# Fitting a minibinder to a hydrolase's aromatic surface

This site on L-2-amino-thiazoline-4-carboxylic acid hydrolase, from a Clostridiaceae bacterium, poses a problem of mixed chemistry. Its helices present aromatic and aliphatic side chains close to charged ones, so a binder must cover greasy surface while accommodating polar groups. Here the binder is a helical miniprotein of 67 residues.

Target sequence: MGNDFLKIWFEGFDRTIREMNPEARSAFFRPCAKACSDSYPAKIFVEAYADSTDRDDFLKKIPERMEGVAIEKNDDGSVAFEFPECYCELYRQGYVTAPELCECSRLSLIDNFEAAMGPGCVEVELIRSILGGADTCRLLVRFLRG

Starting binder: QNYFSERQVKYMVKRMKKVLKASKSGSGGAEGFMRTSMRSMLRLLKKQDDKSDDVLELAKLLEEFLA

In silico complex, binder last:
């Protein structure tokens, strides 16, 4: 039993995202990332920011309220988000194996920060991912203001 | 700008025909993501410069599923 049409769609999706150029892939994922952010994590970021006294306090509150993430502050003021497991439902249910899915995660993290701090507040880089063969997922966040 | 190559579009026409044939009952968050990604593909197909017969067919199939 199960949803054969979901499997059929995601097999096509998986192949398509592997083959898209990076700019097209980002454009494709833009609404997907926003929907993921809006479903749950954006509220955590918004509330943590509202409750915080400064950026360090904000960054401390995120892992207290969001299960499974560790945040490391670098000497240059950037921070790394480290996830010991891939929390993407499409990966966990076996629908998608393409490392390119992680572009959606990168964009979604931008969306979380922008919901709390306003547009243009961060850049986010995917450093490694479980889908890409690493043992963890790691994203680097660079603050563009202050 | 072409967001999807002709090869990608031809491949996805074949996949969508199978999806429509197999479709009934959805479930949970994976279906929600599927529908959001279908809408995003449709949006980009409407924006891209290349409007081959396959592009128009894929858009029509996506619209049919999403209706």
């Amino acid at each position: 039993m199960g949803n054969d049409f979901l499997k059929i769609w995601f097999e096509g999706f998986d192949r398509t995202i592997r083959e898209m150029n990076p700019e097209a892939r980002s454009a494709f994922f833009r609404p997907c990332a926003k929907a993921c952010s809006d479903s749950y994590p954006a509220k955590i970021f918004v509330e943590a920011y509202a409750d915080s006294t400064d950026r360090d306090d904000f960054l401390k509150k995120i892992p207290e309220r969001m299960e499974g993430v560790a945040i490391e502050k670098n000497d240059d003021g950037s921070v790394a988000f480290e996830f010991p497991e891939c929390y993407c439902e499409l990966y966990r249910q076996g629908y998608v194996t393409a490392p390119e899915l992680c572009e959606c995660s990168r964009l979604s993290l931008i969306d979380n920060f922008e919901a709390a701090m306003g547009p243009g507040c961060v850049e986010v880089e995917l450093i490694r991912s479980i889908l890409g063969g690493a043992d963890t997922c790691r994203l680097l966040v660079r603050f563009l203001r202050g | 700008q072409n967001y999807f190559s002709e090869r990608q579009v031809k491949y996805m026409v074949k996949r969508m025909k199978k999806v429509l044939k197999a479709s009934k009952s959805g479930s949970g968050g994976a279906e929600g993501f599927m529908r959001t990604s279908m809408r995003s593909m449709l949006r980009l197909l409407k924006k891209q410069d290349d409007k081959s017969d396959d592009v128009l067919e894929l858009a029509k199939l996506l619209e049919e599923f999403l209706a």

All structures and effects on binding described here come from a prediction model, not from laboratory tests. Each trial alters the template, meaning the best design so far.

## The helices and their connecting loop

If a variant with Y11W and F33N were built, would it beat the template at binding the target? Probably not; it is predicted to fall short. In the binder's second helix, F33 nestles among the target's F10, F13, C32, C36, L90 and C104, while the small, polar N33 keeps only L90. In the first helix, W11 retains tyrosine's contact with target R15 but loses G12. Vacating a hydrophobic pocket is the likelier cost, though the changes are not tested separately.

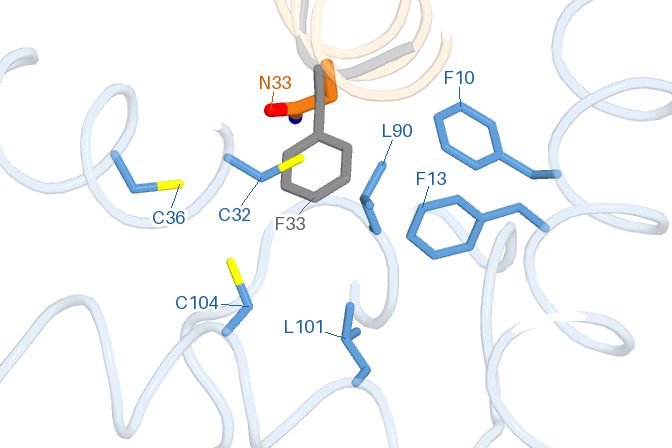
F33N among target F10, F13, C32, C36, L90 and C104, with the old side chain gray, the new one orange and target residues blue. Each close-up shows one of several predicted models, with close polar atoms joined by dashes; the description keeps to bonds found in a majority of the models.

True or false: with S27V, the binder no longer binds as well as the template. False; predicted binding is about the same. This loop serine only grazes the target's N3 and L6, and valine finds no lasting contact, so little is at stake.

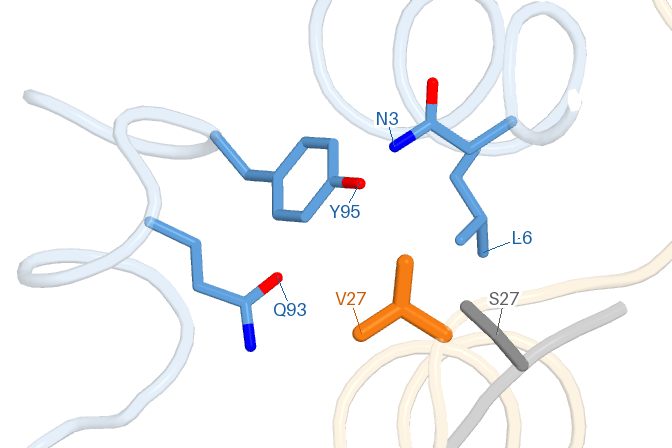
S27V near target N3, L6, Q93 and Y95.

Does the variant with R15F and A22Y retain less affinity than the template? No, it is predicted to retain about as much. The binder's R15, in the first helix, forms a salt bridge with target E11, lies against I8 and hydrogen-bonds to its backbone. Its loop residue A22 touches target F5. Neither new aromatic ring makes steady contact, and the contacts do not explain why these losses cost so little.

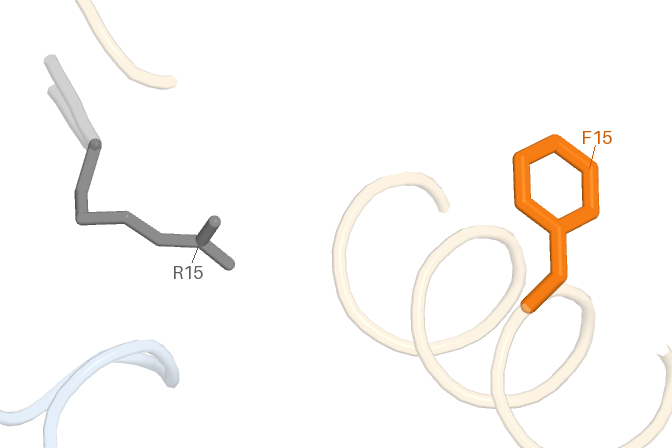
R15F, with the old binder laid onto the new pose and no target residue close enough to be drawn.

Would S27D give a stronger binder than the template? Probably not; the two come out even in the model. Aspartate brushes the target's Q93 and Y95 as well as N3 and L6, but gains no firm hold. Like valine, it suggests that this loop position is peripheral.

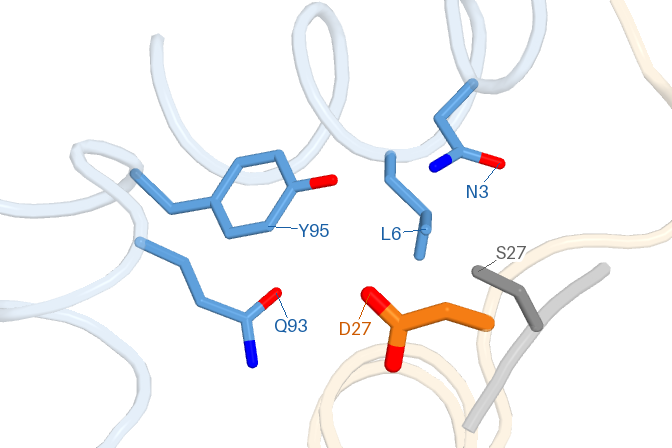
S27D beside target N3, L6, Q93 and Y95.

## The second helix and its neighbours

True or false: R43Y weakens binding relative to the template. False; the computed binding holds level. The binder's R43 hydrogen-bonds to the backbone of target A27 and rests on P31, whereas tyrosine engages nothing consistently. These contacts at the edge of the site seem dispensable.

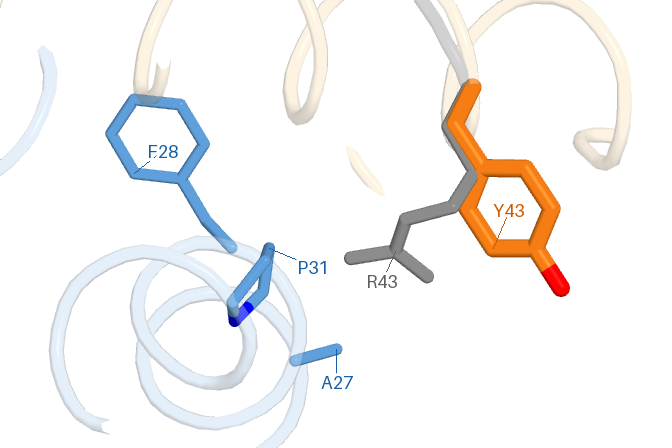
R43Y near target A27, F28 and P31.

Does a binder carrying M34I and S37L have less affinity than the template? Yes, far less, by prediction. The binder's M34 spreads over target F5, L6, W9 and F10, but isoleucine reaches only L6 and F10. Its S37 hydrogen-bonds to target W9 and fits against F13 and F28. Leucine touches those residues plus F10 and C32, yet cannot form the bond. Crowding and a lost polar partner for W9 may be responsible, although the branched isoleucine could also contribute.

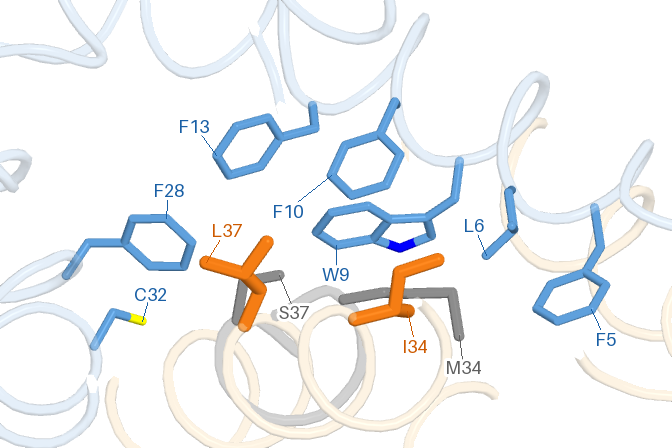
S37L and M34I against target F5, L6, W9, F10, F13, F28 and C32.

If built, would the T36I variant outdo the template? Probably not; they are expected to be even. The binder's T36 lies against target P31 and C32, and isoleucine keeps only C32. A greasier side chain apparently adds little here.

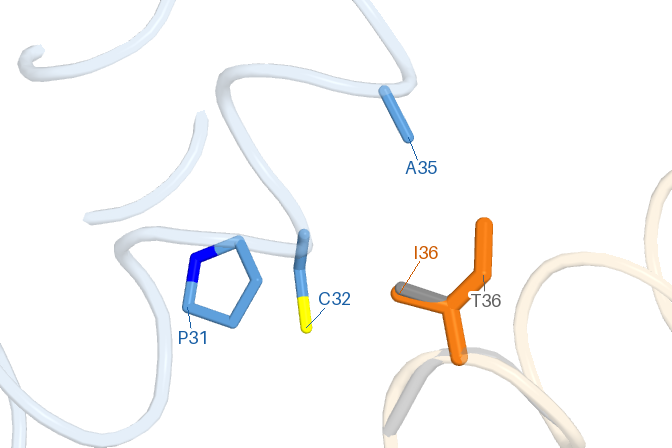
T36I beside target P31, C32 and A35.

True or false: with L44M and F65V, the binder falls behind the template. False; it is modelled to bind about as well. Methionine keeps leucine's contacts with target A27 and F28 and adds A24. In the binder's third helix, valine still touches target F5, as phenylalanine does. Both positions stay hydrophobic, which may explain the tolerance.

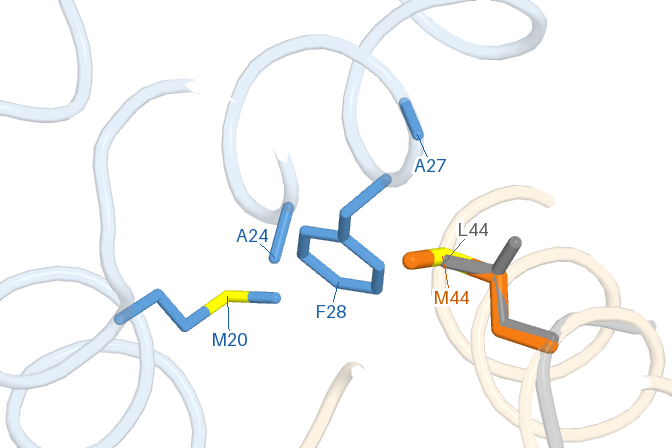
L44M near target M20, A24, A27 and F28.

Do K24R and M41E together leave less affinity than the template has? No, predicted affinity is about unchanged. In the loop, arginine settles against target F5, which lysine only skims. In the second helix, glutamate keeps methionine's contacts with target W9 and F28, while the binder's M12 loses W9 and G12. A charge beside aromatic rings might be costly, but the pair shows no net penalty.

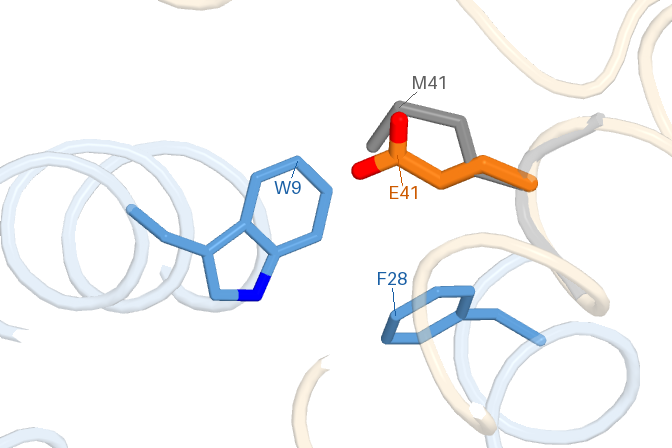
M41E against target W9 and F28.

## Along the target's N-terminal helix

Would a variant with R15Q and M34A beat the template? Most likely, yes, according to the model. The binder's Q15 keeps the hydrogen bond to the backbone of target I8 and replaces the salt bridge to E11 with a neutral hydrogen bond. Alanine at binder position 34 still touches target W9 and F10 but gives up F5 and L6, while the binder's V19 and M38 gain contact with F5. The smaller side chain may let the helices seat better, but neither change can be credited alone. Both enter the template.

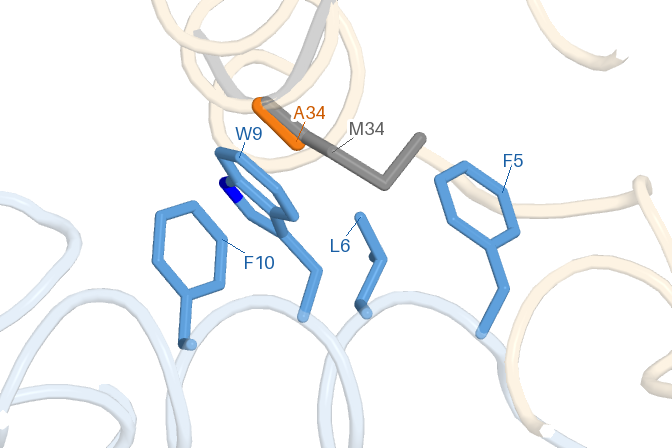
M34A beside target F5, L6, W9 and F10.

True or false: adding Q8V makes the binder weaker than this new template. False; it is predicted to bind better. In the template, the first helix's Q8 no longer has its starting hydrogen bond to the backbone of target T16, and only grazes T16, E19 and M20. Valine sits against T16 and E19, plausibly replacing a loose polar group with compact nonpolar contact. This change is carried forward too.

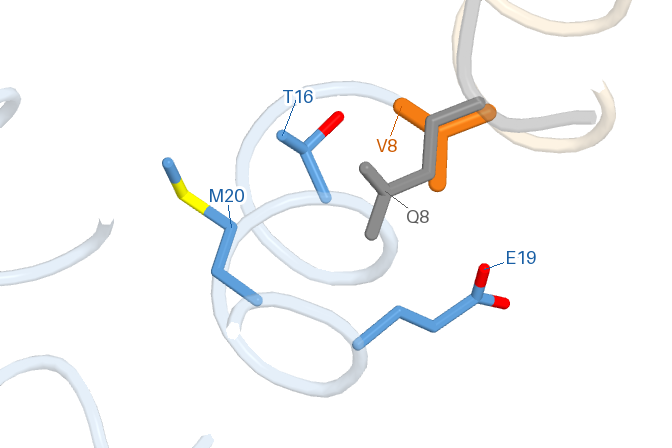
Q8V near target T16, E19 and M20.

Does the K18R variant retain less affinity than the updated template? No, about the same in the prediction. In the binder's first helix, arginine keeps lysine's contact with target I8 and adds a salt bridge to E11. Competition from water may leave that ion pair worth little.

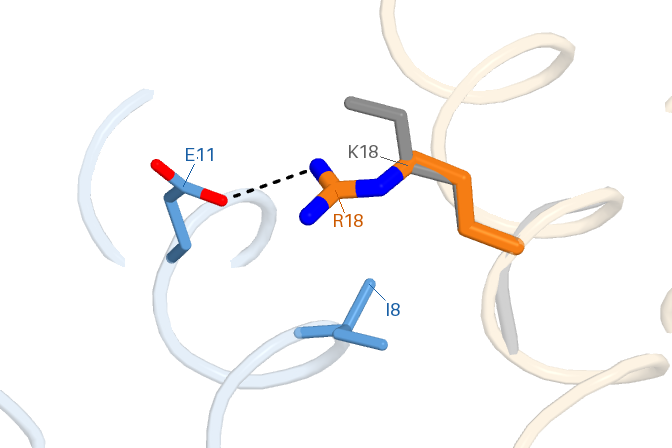
K18R with target I8 and E11.

## Around the rim of the site

Assuming S25I were made, would it improve on the template? Probably not; the model puts them level. The loop serine just reaches target F5, and isoleucine merely skirts D4 and F5, apparently burying too little surface to matter.

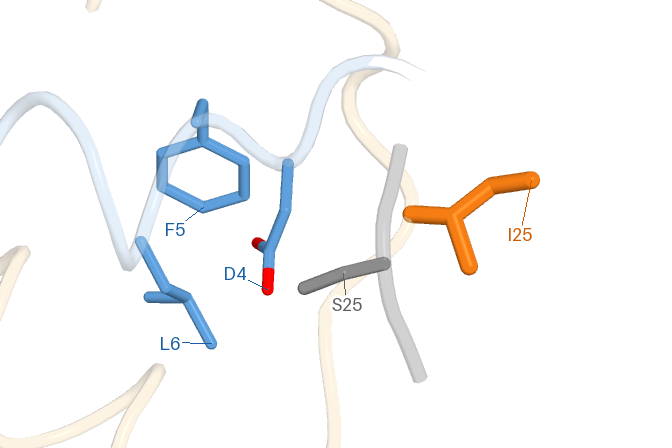
S25I near target D4, F5 and L6.

True or false: T36V costs the binder some of the template's affinity. False; the expected affinity is much the same. The second helix's T36 now touches only target C32, and the similarly shaped valine adds A35. As with isoleucine, the threonine hydroxyl seems not to be missed.

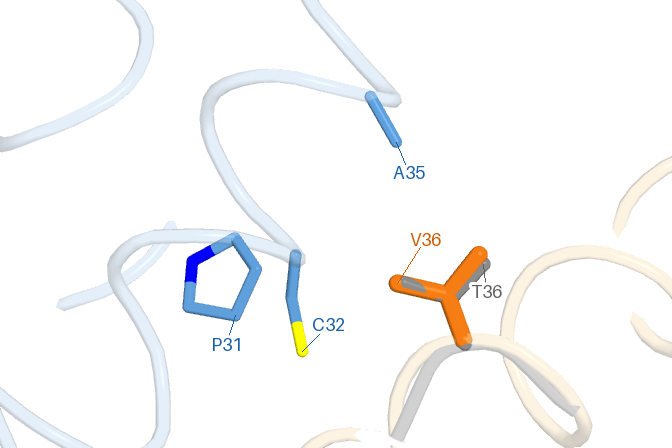
T36V beside target P31, C32 and A35.

Does Y11D leave less affinity than the template offers? No, the computed affinity is similar. Tyrosine in the binder's first helix lies against target G12 and R15, whereas aspartate forms a salt bridge with that arginine. The binder's Q15 also gains contact with G12 and a hydrogen bond to target R15. The new interactions may simply offset the lost ring.

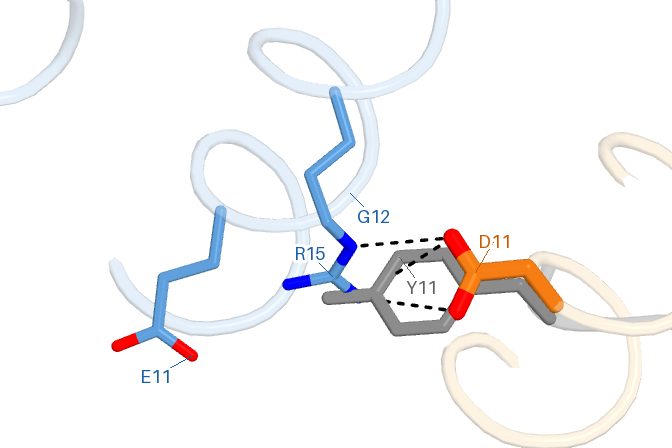
Y11D near target E11, G12 and R15.

## Beside the target's tryptophan

Would an M41F variant bind more tightly than the template? Probably not; the prediction is a tie. The template's M41 touches only target W9, and phenylalanine adds T16 and F28. However, the binder's A34 loses W9 and its S37 loses F28, so contact may be redistributed with no net gain.

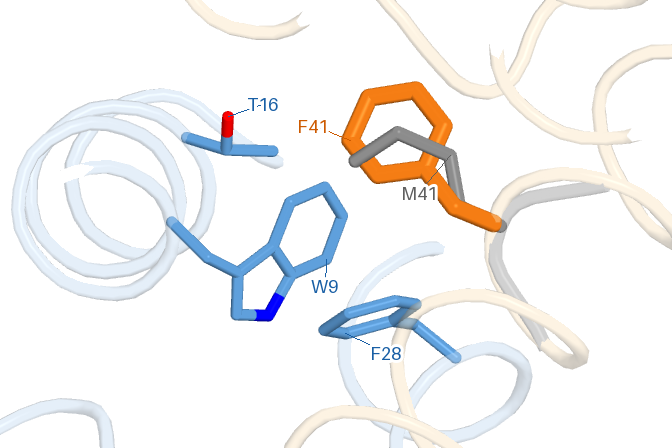
M41F among target W9, T16 and F28.

## The whole interface

The best design carries Q8V, R15Q and M34A. It is predicted to bind far better than the starting binder, and the model is confident in its interface.

Final binder: QNYFSERVVKYMVKQMKKVLKASKSGSGGAEGFARTSMRSMLRLLKKQDDKSDDVLELAKLLEEFLA

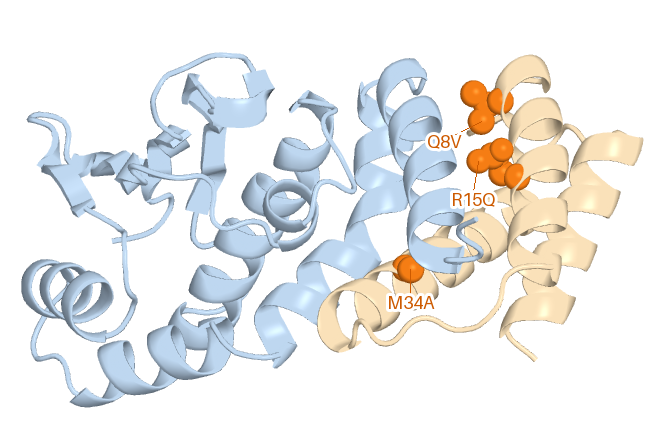
The final complex, with the target pale blue, the binder pale orange and side chains that differ from the start shown as orange spheres.

The predictions favor a large hydrophobic side chain at binder position 33, filling the pocket around target F10, F13 and L90, and a small hydrogen-bonding residue at 37, facing target W9. Both lessons rest on paired changes. The binder's M12, M16, V19, M38 and L62 supply nonpolar cover for W9, though none is varied here.

The predictions also favor compact, nonpolar valine at binder position 8, against target T16 and E19. As a pair, they favor glutamine at 15, hydrogen-bonding to target I8 and E11, and alanine at 34, over W9 and F10.

The combinations to avoid are asparagine at 33 with tryptophan at 11 and, above all, isoleucine at 34 with leucine at 37. Binder positions 25, 27, 36, 41 and 43 tolerate the replacements tried, and extra salt bridges from 11 or 18 bring no clear predicted gain. In the model, this target seems to reward close fit more than added bulk or charge.